Client: The target is the streptococcal regulatory protein Spx: MIDLYLSKNNHRNQLLLEFFQNYGIEVSCHSISEMTRDKLIEMMSYSSDCFEFLSPNLLRFKNRDNLRLTDFIEMILKNPELTIRLPLAVSNKRVYPNLNFEEARALLPRDTKQLIYMEQTHYLSS

The starting design is a 90-residue minibinder: SRRRLRRILAAAFHRILQLFLAVPADDKPVSEEEIREVVRRVNERLRRVAGDPEGAVRGIMREAERALRRGVRELIWQIYLPVYRYWKSL

In silico complex, binder last:
Amino acid sequence: MIDLYLSKNNHRNQLLLEFFQNYGIEVSCHSISEMTRDKLIEMMSYSSDCFEFLSPNLLRFKNRDNLRLTDFIEMILKNPELTIRLPLAVSNKRVYPNLNFEEARALLPRDTKQLIYMEQTHYLSS
Amino acid sequence: SRRRLRRILAAAFHRILQLFLAVPADDKPVSEEEIREVVRRVNERLRRVAGDPEGAVRGIMREAERALRRGVRELIWQIYLPVYRYWKSL
């Protein structure tokens, strides 16, 4: 199961969804406007650098004196499309910001990757 | 060595971040004075971390566990930030 937070780029979103669907990977799609305080805290707990899934504009805040968690979370949630790097996937206690296709391929189970290889080579009989 | 210290600190702040999930959704208020005192104690331990990494981390984790028992997610965050900043500086 992959939780996928979609970007504004509908074409990129569609390609990612088709990729996962073609290989039978269960995906729960979300608009980034659905991001909650609890989910954000969960994502922060998965990363050794909790700022890595955030927009570069927010990196200036990681050195800010007296940065309160409540103010930081409210700032993110006020405009999450601008503050979170999208499309963003959450799977197996890992966060994949600005997900590209190389990373999407790596999210596939080993057995599924093996099946892709076998299908690509099996057409020789025709 | 520097590599070992980075690994010890990375494990520590990752454990501190896991405590966010353990705090109930109801965040309790905390004064700026209390935040400053917790940050001061964490920074004192970080100043000694190169010479005694395990002792410094143990003390920092005691602060985080106290914050968890009080149900104050803000204090856990304020403990995390100095450890993260030190780790980034290595």

Where do they meet?

Consultant: Spx offers a hydrophobic patch made of Ile41, Met44, Cys50, Phe51, Leu67, Leu69 and Phe72, bordered by loops carrying Ser48, Asp49 and Arg68. The binder lays its fourth helix across the patch, while its first helix rests along the stretch from target Ile41 to Ser48. Every structure and binding verdict here is a prediction from a modelled interface, not a measurement.

Client: Binder Glu74, in the fourth helix, lies against target Arg68 and Leu69 and hydrogen-bonds to the Leu69 backbone. If we make E74L, do we lose affinity?

Consultant: Yes, predicted affinity falls sharply, and the candidate has no reliable placement on Spx. Leucine's side chain cannot hydrogen-bond or complement a nearby arginine, so a polar anchor is probably lost.

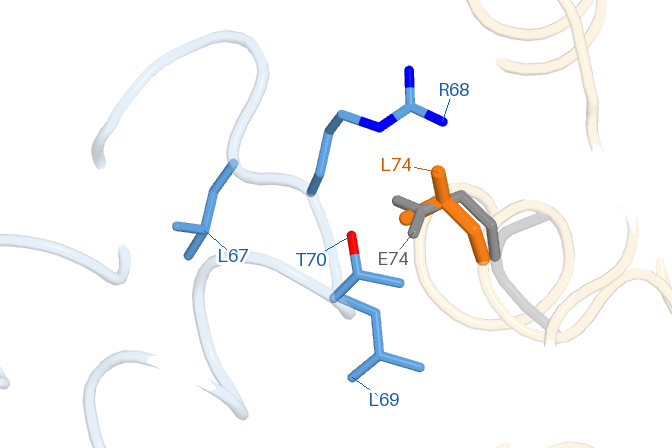
E74L overlaid on the earlier pose, with the old side chain gray, the new one orange, and target Arg68, Leu69 and Thr70 blue. In every panel, a dashed line is a polar contact in that particular model; only those that persist from model to model count as bonds in the text.

Client: Along the same helix, Gln78 hydrogen-bonds to the backbone of target Leu67. Should Q78S be considered a downgrade from the running best?

Consultant: No, a predicted upgrade, and it carries forward. Serine makes no lasting contact, but binder Ile35 and Trp77 now meet target Arg68, while binder Leu17 leaves target Ser45 and binder Arg73 leaves target Leu69. A shift in seating may outweigh the lost bond.

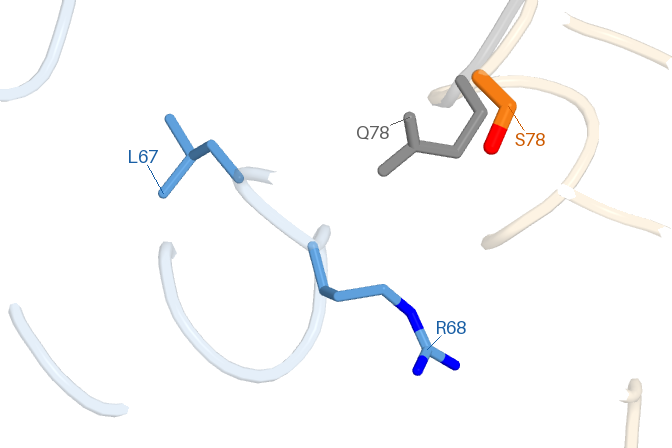
Q78S beside target Leu67 and Arg68.

Client: His14, in the binder's first helix, skims target Ser45 through Ser48. Binder Glu74 now forms a salt bridge with target Arg68 and bonds to the Leu69 and Thr70 backbone. What do H14W and E74Q together do to the strength of the complex?

Consultant: They weaken it greatly in the prediction, leaving no convincing bound arrangement. Glutamine lacks the charge for the salt bridge, and tryptophan may crowd its neighbours, but the effects cannot be separated.

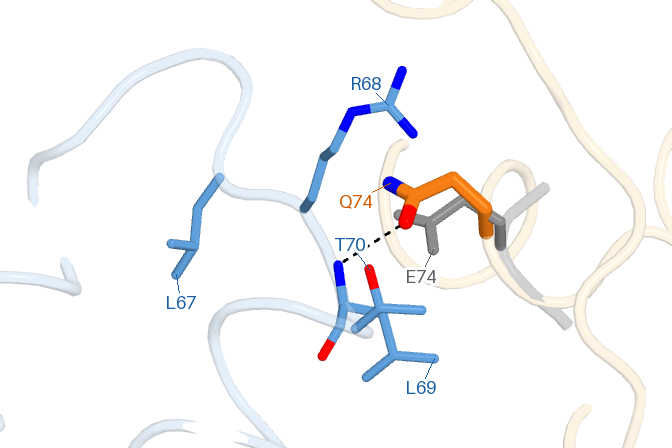
E74Q beside target Arg68, Leu69 and Thr70.

Client: Leu17, also in the first helix, only brushes target Met44, Ser45 and the adjoining loop. If we make L17F, do we lose affinity?

Consultant: Yes, modelled affinity falls. The ring does settle against Met44 and Ser45, but binder Phe20 loses target Met44, and binder Trp77 trades target Cys50 for Phe51. The extra bulk seems to displace well-seated neighbours.

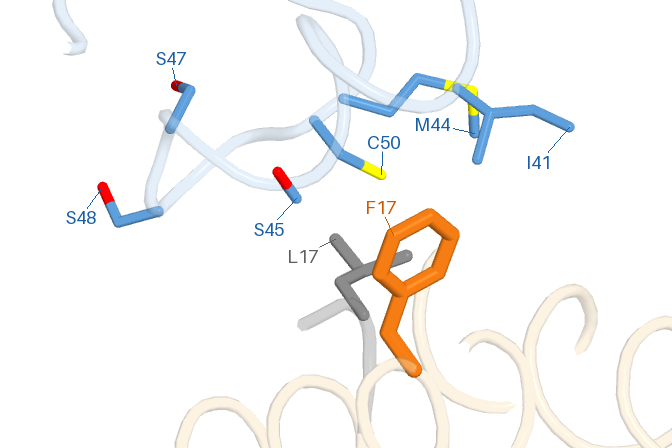
L17F among target Met44, Ser45 and Cys50.

Client: Binder Arg73, in the fourth helix, rests on target Ile41, close to the positive charge of Arg37. Is R73L a downgrade from the running best?

Consultant: No, a computed upgrade, so it joins Q78S. Leucine keeps the Ile41 contact, and binder Glu74 gains a hydrogen bond to target Thr70. Removing repulsion while preserving hydrophobic packing is the likely benefit.

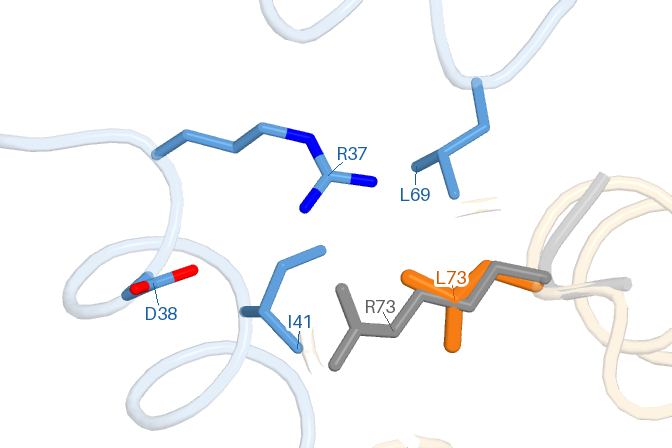
R73L near target Arg37, Ile41 and Leu69.

Client: Binder Ser78 has no regular partner on Spx. What does restoring glutamine with S78Q do to the complex?

Consultant: It is predicted to weaken it, so serine stays. The bond to the target Leu67 backbone returns, but binder Glu74 loses its bonds to target Thr70, and binder Phe20 loses target Leu69. Here the restored bond apparently costs more than it brings.

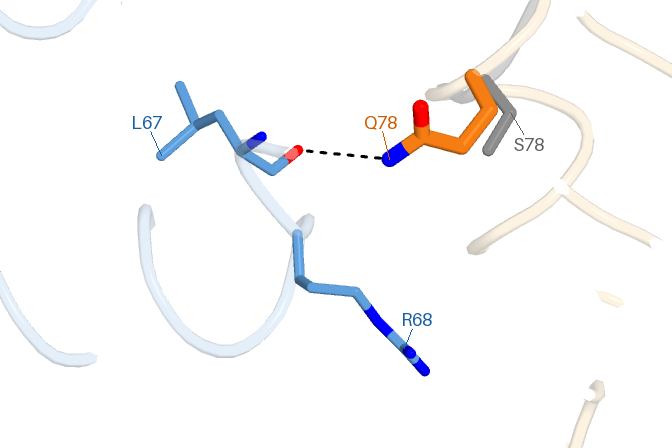
S78Q beside target Leu67 and Arg68.

Client: Ala25, in a binder loop, grazes target Arg37, and binder Leu73 sits on target Ile41. If we make A25G and L73V, do we lose affinity?

Consultant: Yes, expected affinity falls steeply. Glycine holds no contact, valine no longer reaches Ile41, and binder Phe20 comes off target Met44. Valine is shorter and less suited to helices, while glycine loosens loops, so either could contribute.

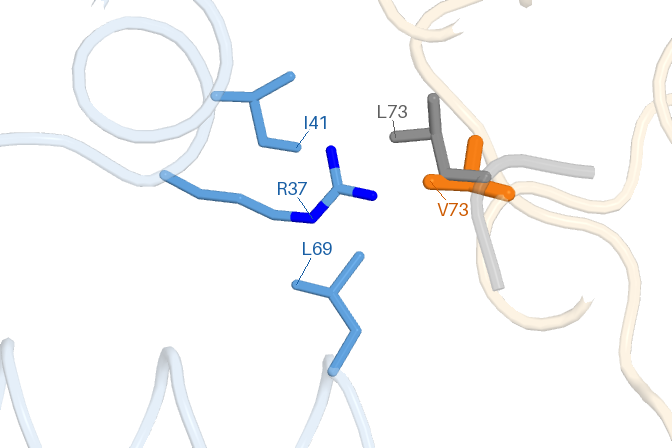
L73V near target Arg37, Ile41 and Leu69.

Client: Leu21, in the binder's first helix, lies against target Glu42 and Ser45. Should we count L21E as a downgrade?

Consultant: No, essentially a lateral move in the prediction, and it is not kept. Glutamate exchanges that packing for a salt bridge with target Lys93, suggesting that this position need not be hydrophobic.

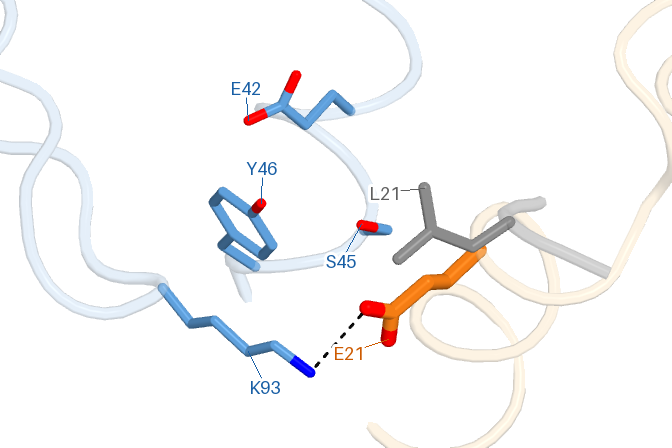
L21E with target Glu42, Ser45 and Lys93.

Client: Phe13, in the binder's first helix, touches target Ser48, and binder Leu73 still covers target Ile41. What do F13P and L73R do to the strength of the complex?

Consultant: They strengthen it in the model, and both carry forward. Each keeps its partner, although Arg73 again sits near target Arg37. Binder Ala10 gains a backbone hydrogen bond to target Ser48, and binder His14 engages target Tyr46 and the Ser45 backbone. Only proline distinguishes this candidate from the lower-ranked Q78S design, so it earns the credit. Proline usually disrupts helices, but here it may reshape one to fit the target loop.

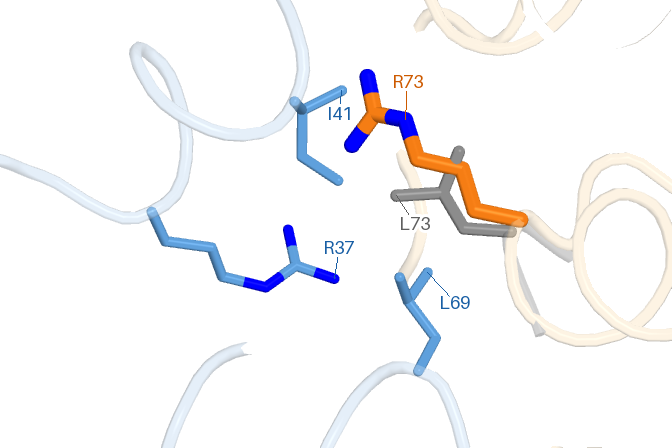
L73R near target Arg37, Ile41 and Leu69.

Client: Binder Glu74 leans on target Arg68 and Leu69 and bonds to the Leu69 and Thr70 backbone. If we make E74V, do we lose affinity?

Consultant: Yes, predicted affinity drops a long way, and no dependable binding mode emerges. Like leucine, valine offers no side-chain acceptor for the target backbone, which probably explains their shared result.

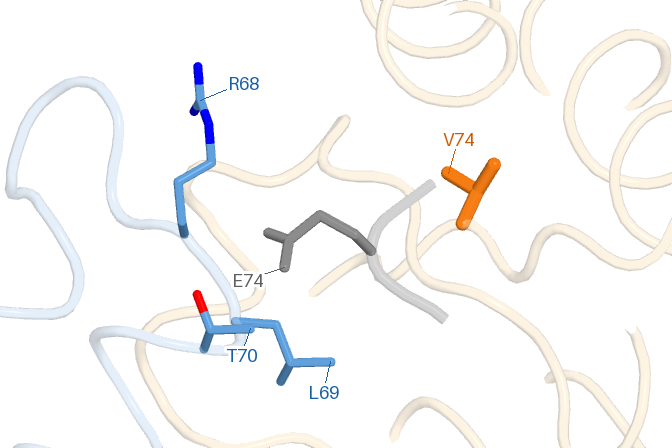
E74V overlaid on the earlier pose, beside target Arg68, Leu69 and Thr70.

Client: Asp27, in a binder loop, currently has no stable contact with Spx. Would D27E be a downgrade from the running best?

Consultant: No, it is predicted to be about level, so aspartate stays. The longer glutamate reaches target Arg37 for a salt bridge. Such pairs often add little on a flexible loop, where water competes for both charges.

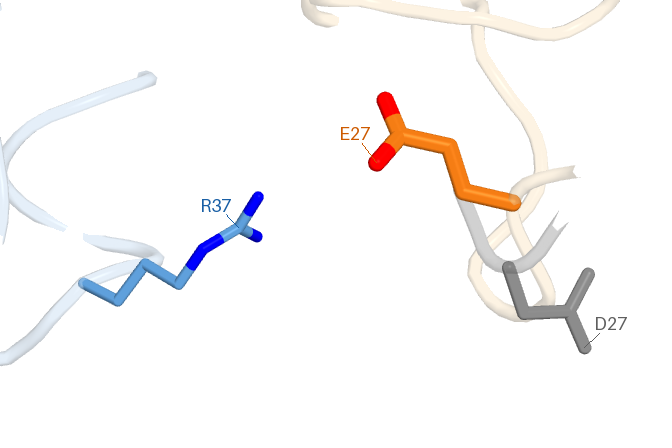
D27E beside target Arg37.

Client: Binder Arg85, late in the fourth helix, bonds to the backbone of target Lys62 and Arg64 and rests against Asn63. What does R85Q do to the complex?

Consultant: Nothing notable to its computed strength, and arginine remains. Glutamine bonds to the same backbone positions, so donating hydrogen bonds may matter more here than positive charge.

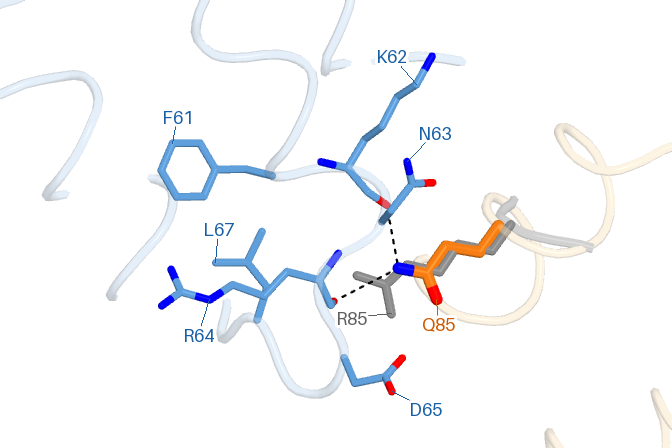
R85Q with target Lys62, Asn63 and Arg64.

Client: Gln18, in the binder's first helix, makes only glancing contact with target Ser45. If we make Q18E, do we lose affinity?

Consultant: No, predicted affinity is kept, and the running best is unchanged. Glutamate is just as peripheral, which probably explains why its charge matters little.

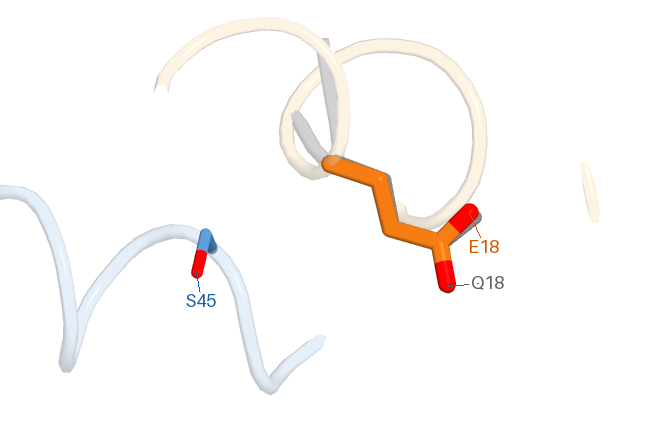
Q18E beside target Ser45.

Client: Binder Leu21 still meets target Glu42 and Ser45, while binder Ser78 remains unengaged. Is L21A with S78Q a downgrade?

Consultant: No, a modelled upgrade, and both are kept. Alanine just grazes target Ile41 and Ser45, and glutamine bonds to the Leu67 backbone again. Binder Leu17 regains target Ser45, binder Arg73 regains target Leu69, and binder Glu74 forms its salt bridge with target Arg68. Since S78Q alone is unfavorable in an earlier setting, a smaller residue at 21 may let the helices settle differently, but no candidate isolates L21A.

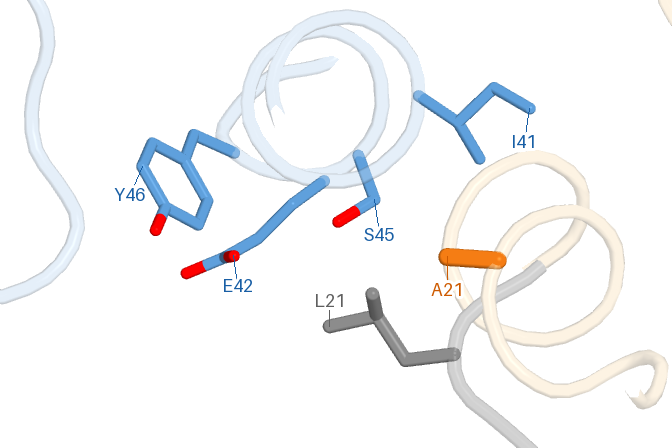
L21A near target Ile41, Glu42 and Ser45.

Client: Binder Glu74 holds target Arg68 and Leu69, and binder Arg85 holds the stretch from target Lys62 to Arg64. What do E74Y and R85D do to the strength of the complex?

Consultant: They are predicted to weaken it severely, with no trustworthy docking left. Losing Glu74 fits the earlier pattern, though aspartate also cannot donate the hydrogen bonds that arginine does, so both may contribute.

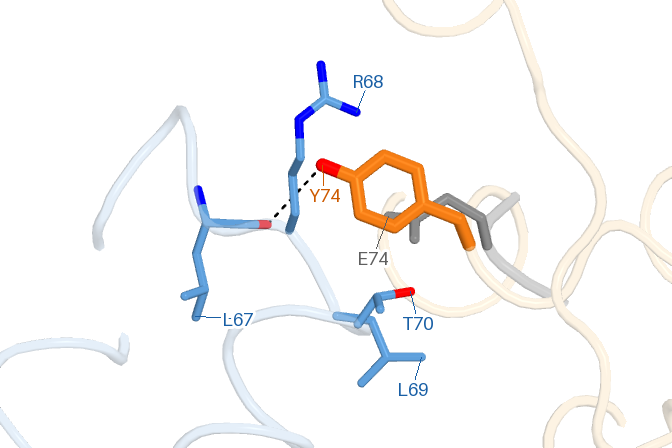
E74Y beside target Arg68, Leu69 and Thr70.

Client: Trp77, in the binder's fourth helix, nestles among target Met44, Cys50, Phe51, Leu67, Leu69 and Phe72 and bonds to the Leu67 backbone. Should W77L be considered a downgrade?

Consultant: Yes, a large predicted downgrade, and the binder's position becomes uncertain. Leucine is hydrophobic but probably too small to fill this patch, and it lacks the indole's hydrogen-bond donor.

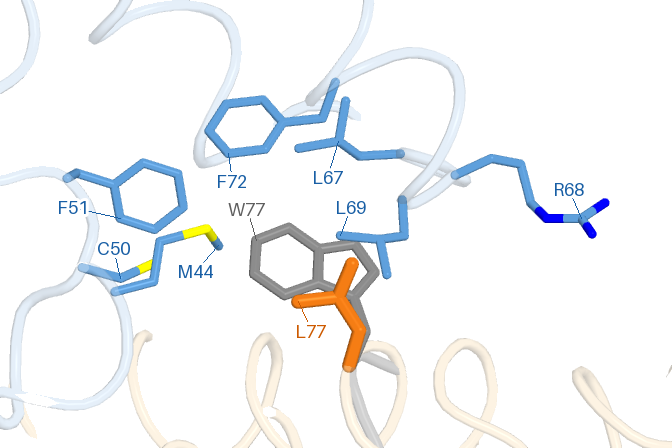
W77L overlaid on the earlier pose, among target Met44, Cys50, Phe51, Leu67, Leu69 and Phe72.

Client: In the binder's first helix, Pro13 touches target Ser48, and Phe20 covers target Ile41, Met44 and Leu69. If we make P13M and F20L, do we lose affinity?

Consultant: No, expected affinity holds, though neither is adopted. Methionine keeps the Ser48 contact, while leucine retains only Leu69. Binder Leu17 picks up target Met44, perhaps compensating, but the pairing hides each substitution's own effect.

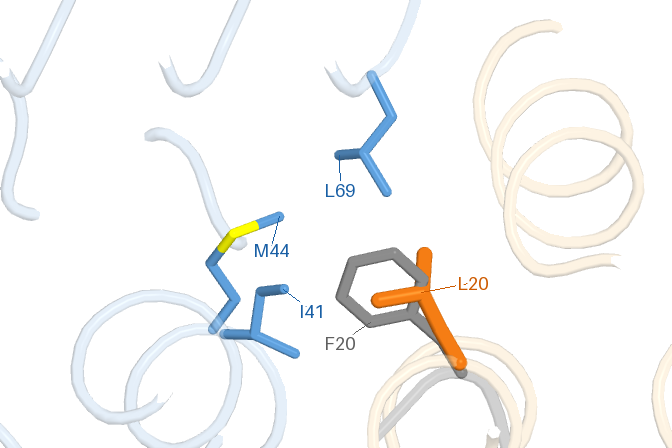
F20L near target Ile41, Met44 and Leu69.

Client: Which design ranks highest overall?

Consultant: The candidate from L21A with S78Q, which is predicted to bind far better than the start, with a confidently modelled interface. Positions 73 and 78 have returned to their starting residues, leaving F13P and L21A as the net changes: SRRRLRRILAAAPHRILQLFAAVPADDKPVSEEEIREVVRRVNERLRRVAGDPEGAVRGIMREAERALRRGVRELIWQIYLPVYRYWKSL

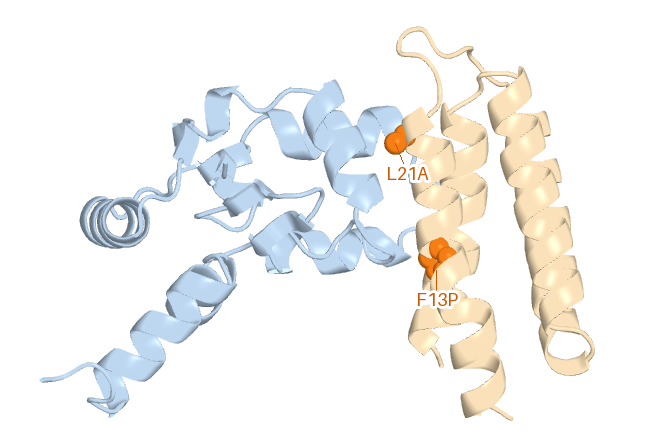
The whole final complex, with Spx pale blue, the binder pale orange, and the side chains from F13P and L21A as orange spheres.

Client: What does this target want from a binder?

Consultant: The predictions favor anchoring the fourth helix with tryptophan at 77, filling the hydrophobic patch, and glutamate at 74, meeting target Arg68 and the Leu69 backbone. Every candidate replacing either fares far worse. Position 85 suits a long hydrogen-bond donor. Position 73 seems to need enough reach for target Ile41, with leucine beating arginine in the direct comparison, while the choice between serine and glutamine at 78 may depend on the rest of the design.

On the first helix, they favor proline at 13, with His14 against the target's Ser45 to Ser48 stretch, and leucine over phenylalanine at 17. Position 21 accepts a small or charged residue. They argue against crowding that helix, against pairing a shorter residue at 73 with glycine at 25, and against expecting an extra peripheral salt bridge to improve binding.